Tuning a minibinder against a Sphaerotilus hippei CoA-binding protein

An arginine in a surface loop stood out at this site, with serine, tyrosine and phenylalanine side chains from one binder helix gathered around it. It belonged to the target, a CoA-binding domain-containing protein from Sphaerotilus hippei. Every structure and binding verdict here was a computed prediction, not a measurement.

Target sequence: MPRTVAVVGLSDRASRPSHRVATYLREAGWTVVPVHPLLQTWEGLPCWPDLDQVPVPIDVVDVFRRTEDVLPVARAAVRIGARCLWQQQGVVNTEADRLARAAGLLSVMDRCLLVDHARRLA

Starting binder, 85 residues: SSSLRRARRRYRREARRGRGDLRASLRVAENYAEILSYVASDIQFARQQGIEEDEEDEEEERVLLEAEVEAREQLLDLAARLRAQ

This is the structural model for those sequences.
């Protein structure tokens, strides 16, 4: 089953965790949708300034934002009908978690999507 | 960091254009502060993962610090002026 992930806060620096996770997922066959207000493209893919402007359905919203900045992203994930809100390792916004769950989304906090995906395929 | 420098120049241009409209100026400054928060987040994630900084990282941090001071000062000024109305 194809999976589409919006990576919010995706860095254009190859050494950064968000870049590594997005690259891994893309190589693993996921459709990666970069979301960042400063980038026009990411590794040859169009980059969208926010979730509301993404022109395709999103399965997972993978959040690389500071904990205090997560709630607006969670609201956008609900608004666009994403299936899952994924707060990356080190990101724990319990209000965003509750909001996503109340709207029927799967919600994960403080985990790396790369690590969890790699474990399931090993 | 060249994309951050371009965003900073765009912000300064928009701030100058909107100087007579406090609500518009506030929206421009708030949007800019949000953009800066993305850069700050990326740096925080790198540090949490123990990634060593190179010259490009140091330059980005320097530009970010300057931009954050500029944005914060503008937000405080605009908030004070709106309260005086």
């Amino acid at each position: 089953m194809p999976r589409t992930v919006a990576v919010v806060g995706l860095s254009d620096r190859a050494s950064r965790p968000s870049h590594r996770v997005a690259t891994y997922l893309r190589e693993a066959g996921w459709t990666v949708v970069p979301v960042h207000p400063l980038l026009q493209t990411w590794e040859g893919l169009p980059c969208w300034p926010d979730l509301d402007q993404v022109p395709v359905p999103i399965d997972v919203v993978d959040v690389f934002r500071r904990t205090e900045d997560v709630l607006p992203v969670a609201r956008a994930a609900v608004r666009i009908g994403a299936r899952c809100l994924w707060q990356q390792q080190g990101v724990v916004n319990t209000e965003a978690d509750r909001l996503a769950r109340a709207a029927g989304l799967l919600s994960v906090m403080d985990r790396c999507l790369l690590v969890d995906h790699a474990r399931r395929l090993a | 960091s060249s994309s951050l420098r371009r965003a900073r120049r765009r912000y300064r241009r928009e701030a100058r254009r909107g100087r007579g409209d406090l609500r518009a100026s506030l929206r421009v400054a708030e949007n800019y502060a949000e953009i800066l928060s993305y850069v700050a987040s990326d740096i925080q994630f790198a540090r949490q993962q123990g990634i060593e900084e190179d010259e490009e990282d140091e330059e980005e941090e320097r530009v970010l610090l300057e931009a954050e001071v500029e944005a914060r000062e503008q937000l405080l000024d605009l908030a004070a002026r709106l309260r005086a109305q």

That arginine was Arg65. The binder's second helix ran past it, touching target Pro37 and Leu38 at one end of the site and Pro17 at the other. Acidic residues in the binder's following loop and third helix faced target Arg13 and Arg16. Each design was compared with the best so far, called the reference, which at first was the starting binder.

The first design combined two swaps, D42N+F45Y. Binder Asp42 had a hydrogen bond to target Ser11 and a salt bridge with Arg16, while binder Phe45 lay against target Phe64, Arg65 and Val91. In this mutant, predicted binding was greatly diminished, and the binder could not be placed reliably. Losing a charge or pushing a hydroxyl into a largely nonpolar patch could each have been responsible.

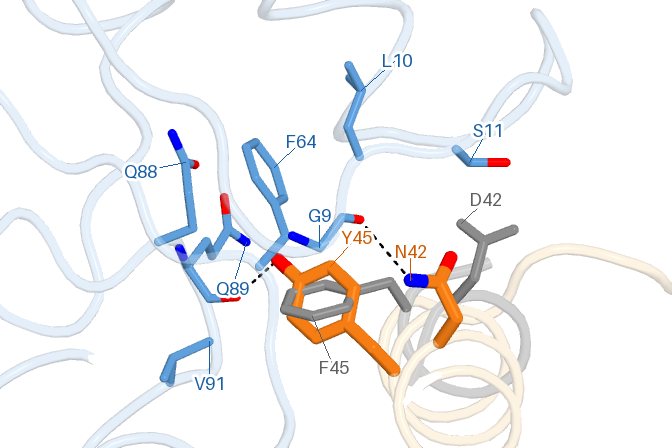
D42N+F45Y, with old side chains gray, new ones orange and target residues, including Ser11, Phe64 and Val91, blue. The close-ups each come from a single predicted structure, whose polar contacts are dashed; the text counts only contacts that most of the models share.

The swap I35Y replaced a binder isoleucine that rested on target Pro37 and Leu38. When it was introduced, the computed verdict for binding was impairment. Tyr35 kept Leu38 and reached target His36 but lost Pro37, which suggested that the large ring fitted poorly against the proline.

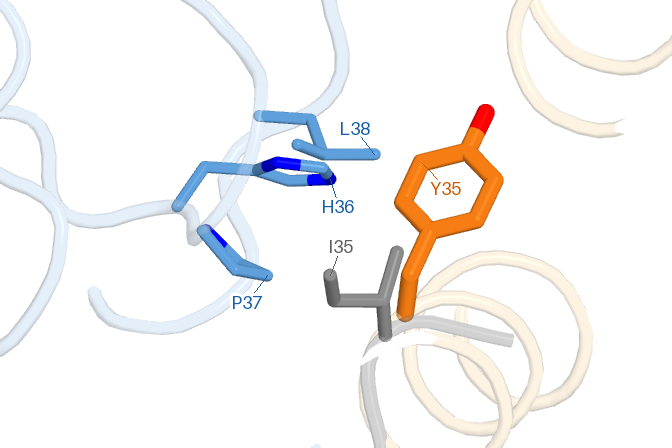
I35Y beside target His36, Pro37 and Leu38.

Next came E34W+D42Y. Binder Glu34 had no lasting contact with the target, whereas Asp42 held target Ser11 and Arg16. According to the structural model, the pair sharply decreased binding. No dependable pose emerged. A bulky, neutral tyrosine was probably a poor substitute for the aspartate, though the tryptophan's part could not be separated.

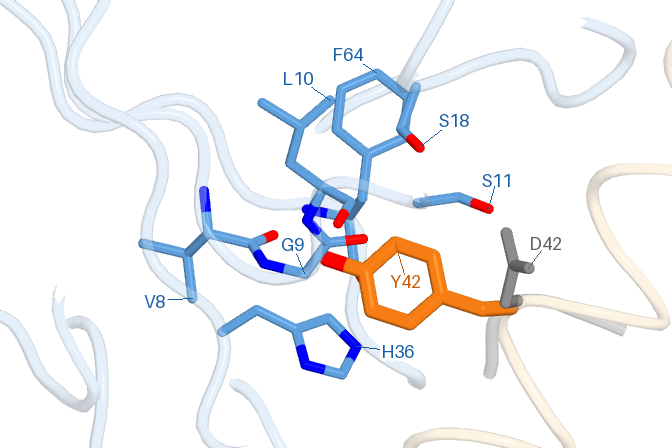
D42Y laid onto the earlier design's pose, near target Ser11, Ser18, His36 and Phe64.

The design I35Q+E56M changed binder Ile35, which touched target Pro37 and Leu38, and binder Glu56, which leaned on target Arg13. This mutant showed enhanced predicted binding and became the reference. Gln35 kept both of the isoleucine's partners, and Met56 made no stable contact. Elsewhere, binder Ala7 met Leu38, while binder Asp57 lost its salt bridges to target Arg13 and Arg16. These contacts did not explain the gain, and neither swap could be credited alone.

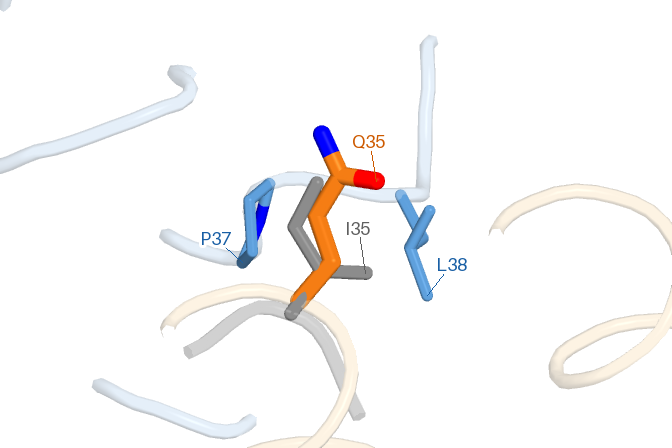
I35Q beside target Pro37 and Leu38.

With S41A, the binder gave up a serine that hydrogen-bonded to target Arg65 and the backbone of Arg66. The predicted verdict for binding was improvement, and the swap joined the reference. Ala41 sat against Arg65, and binder Asp42 gained a backbone hydrogen bond with target Arg16. A polar group must shed water to enter an interface, so the serine's bonds may have earned less than a small methyl group resting on the arginine.

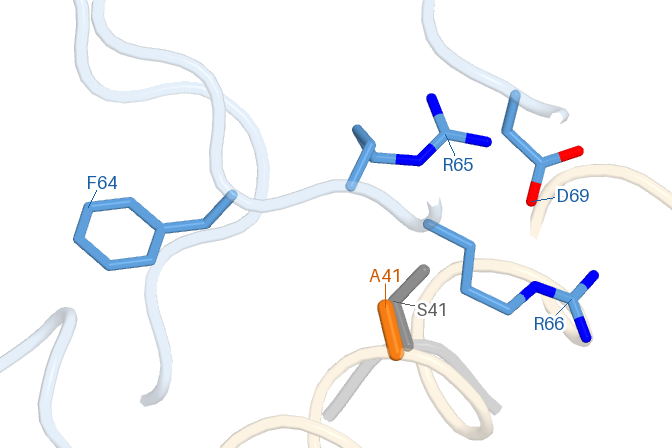
S41A among target Phe64, Arg65, Arg66 and Asp69.

In the binder's first helix, A7D replaced the alanine touching target Leu38. The model indicated a large decrease in binding. Asp7 found no steady partner, binder Arg6 lost its hydrogen bond to the Leu38 backbone, and Asp42 lost its backbone bond. Binder Arg72 also came near the like-charged target Arg66. A carboxylate probably suited the leucine's oily surface badly and may have shifted the binder.

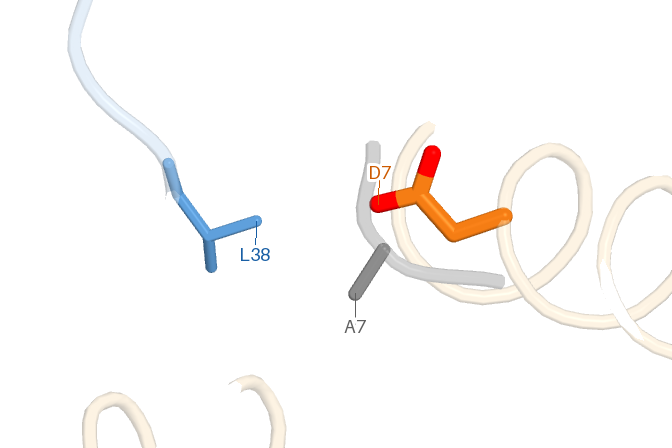
A7D beside target Leu38.

The pair Q35F+A41I altered binder Gln35, on target Pro37 and Leu38, and binder Ala41, on target Arg65. The mutant's computed binding was severely diminished, with no trustworthy placement on the target. Both side chains had grown, so crowding at either position was a plausible cause.

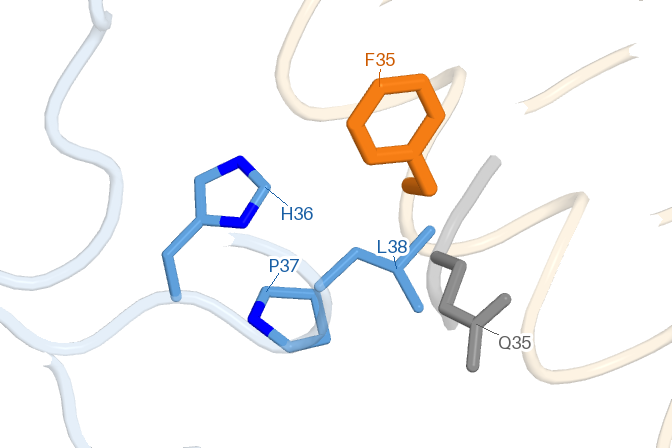
Q35F near target His36, Pro37 and Leu38.

The design Q35A+A41D changed the same two binder residues, the partners of target Pro37, Leu38 and Arg65. With both swaps introduced, the prediction was strong impairment of binding. Ala35 touched only Leu38. Asp41 formed salt bridges with target Arg65 and Arg66 and a hydrogen bond to the Arg66 backbone, but lay close to target Asp69. Repulsion, the cost of burying a charge or the lost Pro37 contact may have outweighed those attractive new pairings.

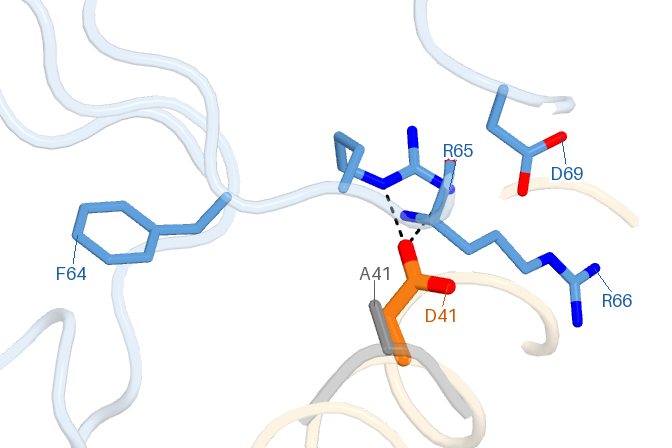
A41D among target Phe64, Arg65, Arg66 and Asp69.

The swap R19P fell in a binder loop, where the arginine had no regular contact with the target. According to the model, it left binding essentially unaffected and was not kept. Pro19 also stayed clear of the target, the likely reason. Binder Glu60 gained a salt bridge with target Arg13 and Asp42 lost its backbone bond, to little net effect.

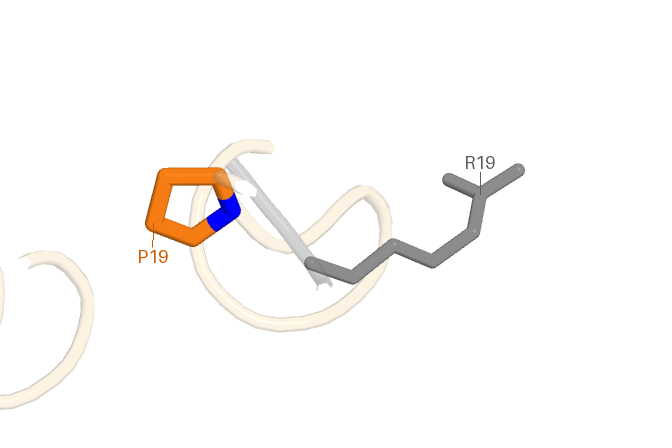
R19P, with no target residue close enough to draw.

The design Q49E put a charge on the binder glutamine lying against target Pro17. In this mutant, predicted binding was preserved, and the reference stood. Glu49 still touched Pro17, binder Gln48 gained a hydrogen bond to the backbone of target Gln89, and Asp42 lost its backbone bond. The proline contact seemed to depend on side-chain carbons more than on the amide.

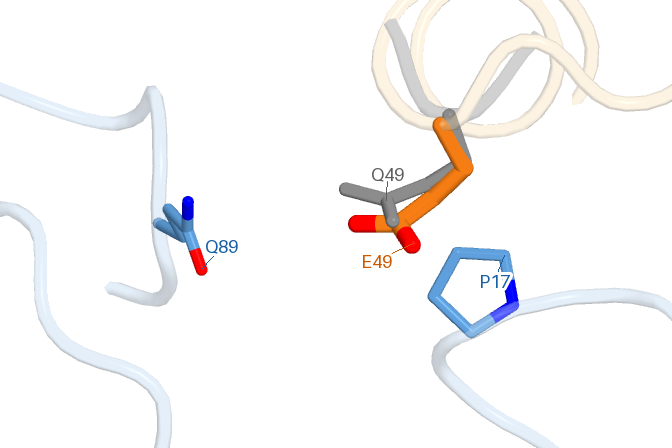
Q49E near target Pro17 and Gln89.

Next, D54G removed the side chain of a binder loop residue that touched target Arg13 and made backbone hydrogen bonds with Arg13 and Arg16. The computed verdict for binding was no real change, so the swap was not carried forward. Gly54 held none of those contacts, implying that they had contributed little overall.

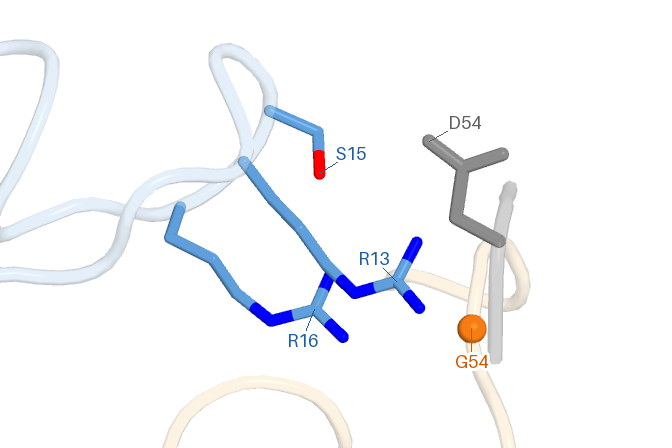
D54G near target Arg13, Ser15 and Arg16.

The swap F45W enlarged the binder ring that, in the reference, nestled among target Pro17, Phe64, Arg65 and Val91. In the structural model, it decreased binding. Trp45 touched only target Arg16 and Pro17, and binder Gln49 lost its hold on Pro17. The indole was apparently too large for the phenylalanine's seat and gave up the hydrophobic contact with Phe64 and Val91.

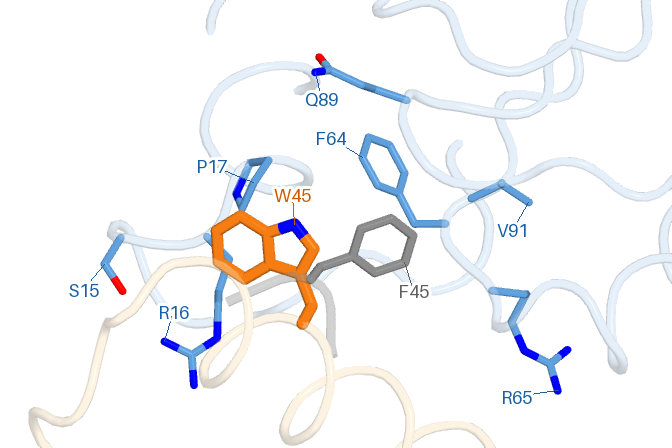
F45W among target residues including Arg16, Pro17, Phe64, Arg65 and Val91.

The design Q35F+E53Q changed binder Gln35, on target Pro37 and Leu38, and binder Glu53, which only grazed target Ser15. The mutant's predicted binding was much diminished. Phe35 kept both partners and added target His36, while Gln53 made no lasting contact. Binder Asp57 and Glu60 gained salt bridges, but binder Arg6 lost its bond to Leu38 and binder Ile51 left Ser15. Given the I35Y result, the aromatic ring was the likelier cause, though it was not tested alone.

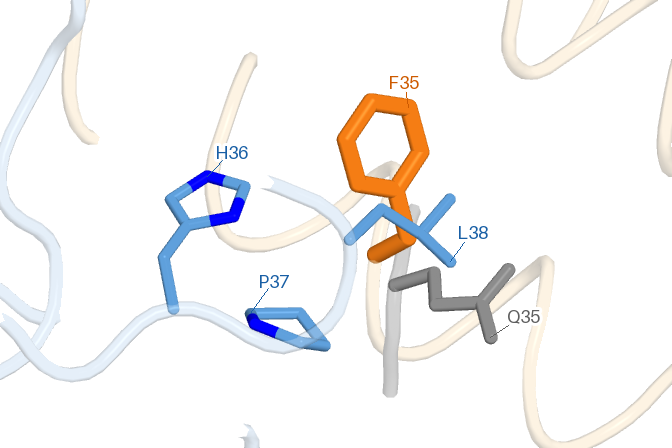
Q35F alongside target His36, Pro37 and Leu38.

With A41W, tryptophan replaced the binder alanine resting on target Arg65. Once it was introduced, the modelled verdict for binding was impairment. Trp41 touched target Arg65 and Arg66, and Asp57 regained its salt bridges. However, binder Tyr38, Ala40 and Phe45 lost contact with target Val8, Arg66 and Arg65, respectively. The added bulk probably disturbed the seating of the surrounding helix.

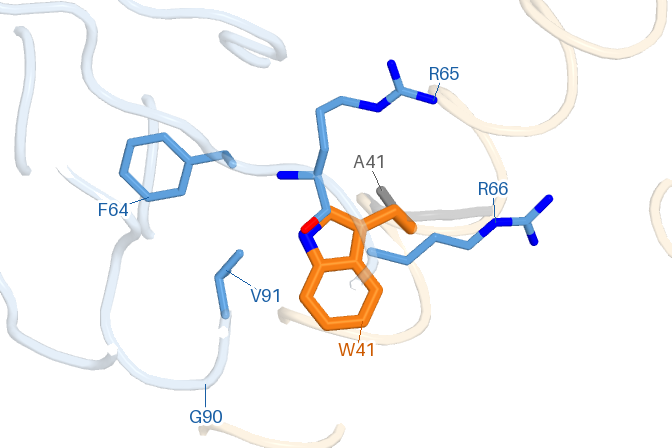
A41W near target Phe64, Arg65, Arg66 and Val91.

The swap Q49T shortened the binder side chain that lay on target Pro17. According to the model, binding was about the same, and the reference was retained. Thr49 kept Pro17 and binder Gln48 bonded to the backbone of target Gln89, while binder Ile51 slipped off target Ser15 and Pro17. As with glutamate, this position appeared tolerant of a different polar side chain.

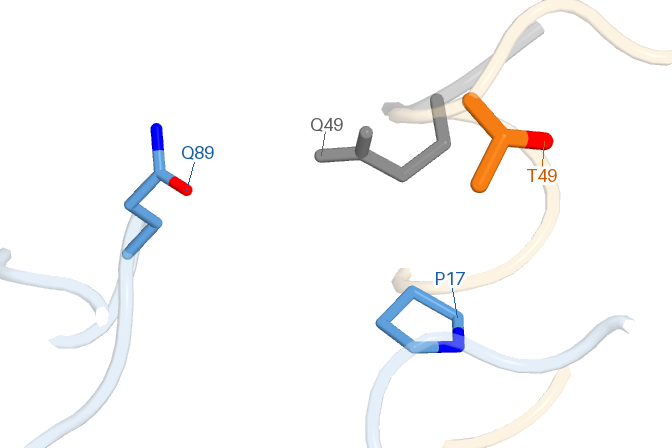
Q49T near target Pro17 and Gln89.

The single swap D42N changed the binder aspartate that hydrogen-bonded to target Ser11 and held Arg16 through packing, a salt bridge and a backbone bond. In this mutant, computed binding was drastically diminished, and no reliable pose was found. Asparagine is nearly the same size as aspartate, but it is neutral and trades a hydrogen-bond acceptor for a donor, so the carboxylate itself seemed essential. This swap alone could have accounted for the first design's result.

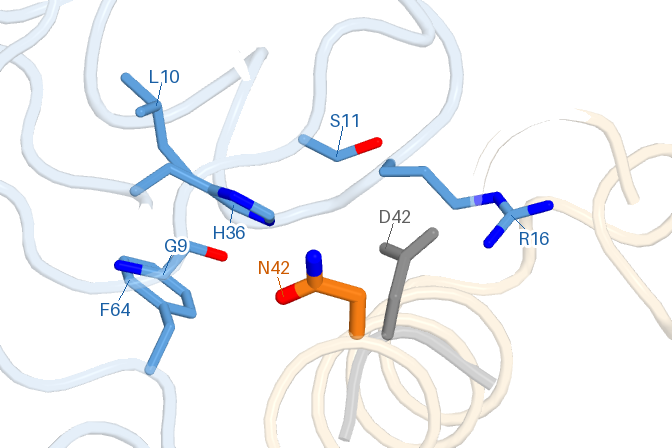
D42N laid onto the earlier design's pose, near target Ser11, Arg16, His36 and Phe64.

The pair Q35Y+Q49T replaced the binder glutamines touching target Pro37 and Leu38 and target Pro17, respectively. The predicted verdict for binding was severe impairment. Thr49 kept Pro17, but Tyr35 again traded Pro37 for target His36. Binder Arg6 and Ala7 lost Leu38, and binder Tyr38 lost target Val8. Because Q49T alone had been neutral, the tyrosine was probably responsible, perhaps by wedging the first helix away from Leu38.

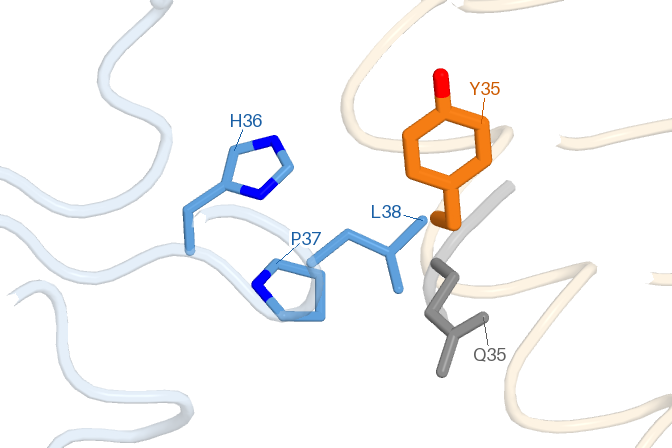
Q35Y beside target His36, Pro37 and Leu38.

The design E53F replaced the binder loop glutamate that just brushed target Ser15. According to the structural model, it increased binding, and it became the reference. Phe53 had no steady target contact, but binder Asp57 regained salt bridges with target Arg13 and Arg16, and binder Glu60 settled against Arg13. The Arg6 bond, the Ala40 contact and the Asp42 backbone bond were lost. The benefit was presumably indirect, perhaps through the loop's shape. The contacts left this unresolved, since the same bridges had appeared in poorer designs.

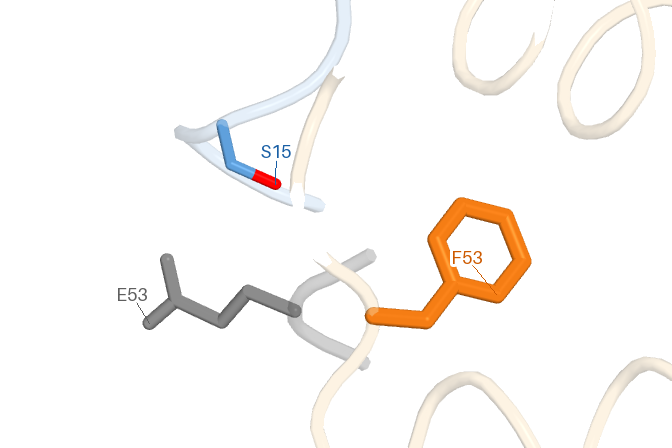
E53F near target Ser15.

The design A41R+Q49I changed binder Ala41, on target Arg65, and binder Gln49, on target Pro17. The mutant's predicted binding was greatly diminished, and its position on the target was uncertain. A long, positive side chain beside target Arg65 and Arg66 was the likelier problem, although Ile49 was never tested separately.

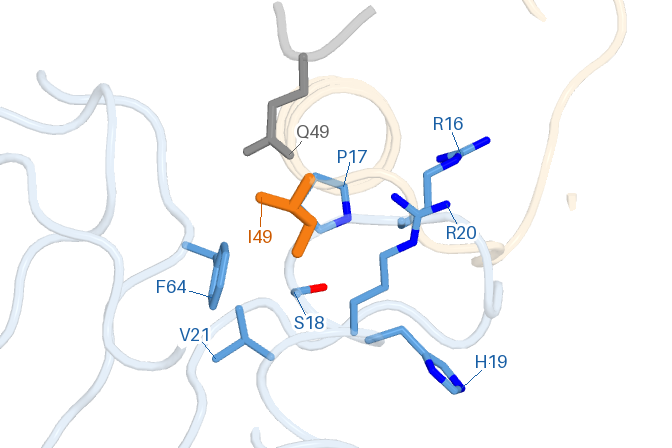
Q49I laid onto the earlier design's pose, near target Arg16, Pro17, Ser18 and Arg20.

The best design overall carried I35Q+S41A+E53F+E56M. It was predicted to bind far better than the starting binder, and its interface was modelled with confidence.

Final sequence: SSSLRRARRRYRREARRGRGDLRASLRVAENYAEQLSYVAADIQFARQQGIEFDEMDEEEERVLLEAEVEAREQLLDLAARLRAQ

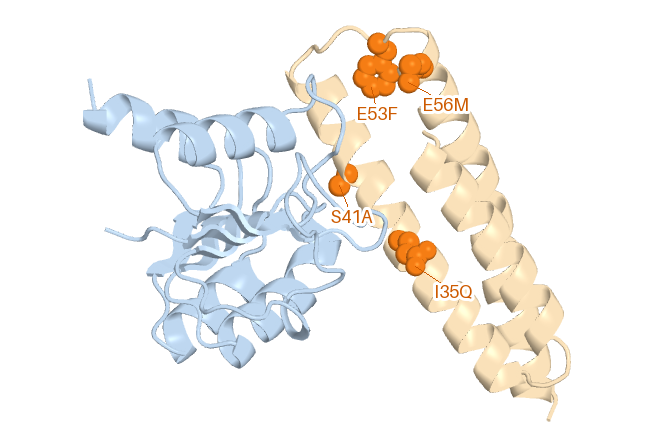
The whole final complex, with the target pale blue, the binder pale orange and side chains that differ from the start as orange spheres.

For this target, the predictions favored an interface carried by the binder's second helix. The clearest need was aspartate at position 42, paired with target Ser11 and Arg16, where even asparagine failed. At position 45, phenylalanine against target Phe64, Arg65 and Val91 was preferred to tryptophan. Binder Ser37 and Tyr38 hydrogen-bonded to Arg65, and binder Asp57 and Glu60 paired with target Arg13 and Arg16, though none of these four was varied.

The predictions also favored restraint where that helix lay close to the target. Alanine did best at position 41, and every design with a bulky or charged residue there fared worse. Position 35 was suited by a medium-sized side chain such as glutamine, touching both target Pro37 and Leu38, and aromatic rings there were best avoided. So was aspartate at position 7, where alanine met Leu38. Binder positions 19, 49 and 54 tolerated the single swaps tried, while phenylalanine at position 53 improved predicted binding without a steady contact of its own.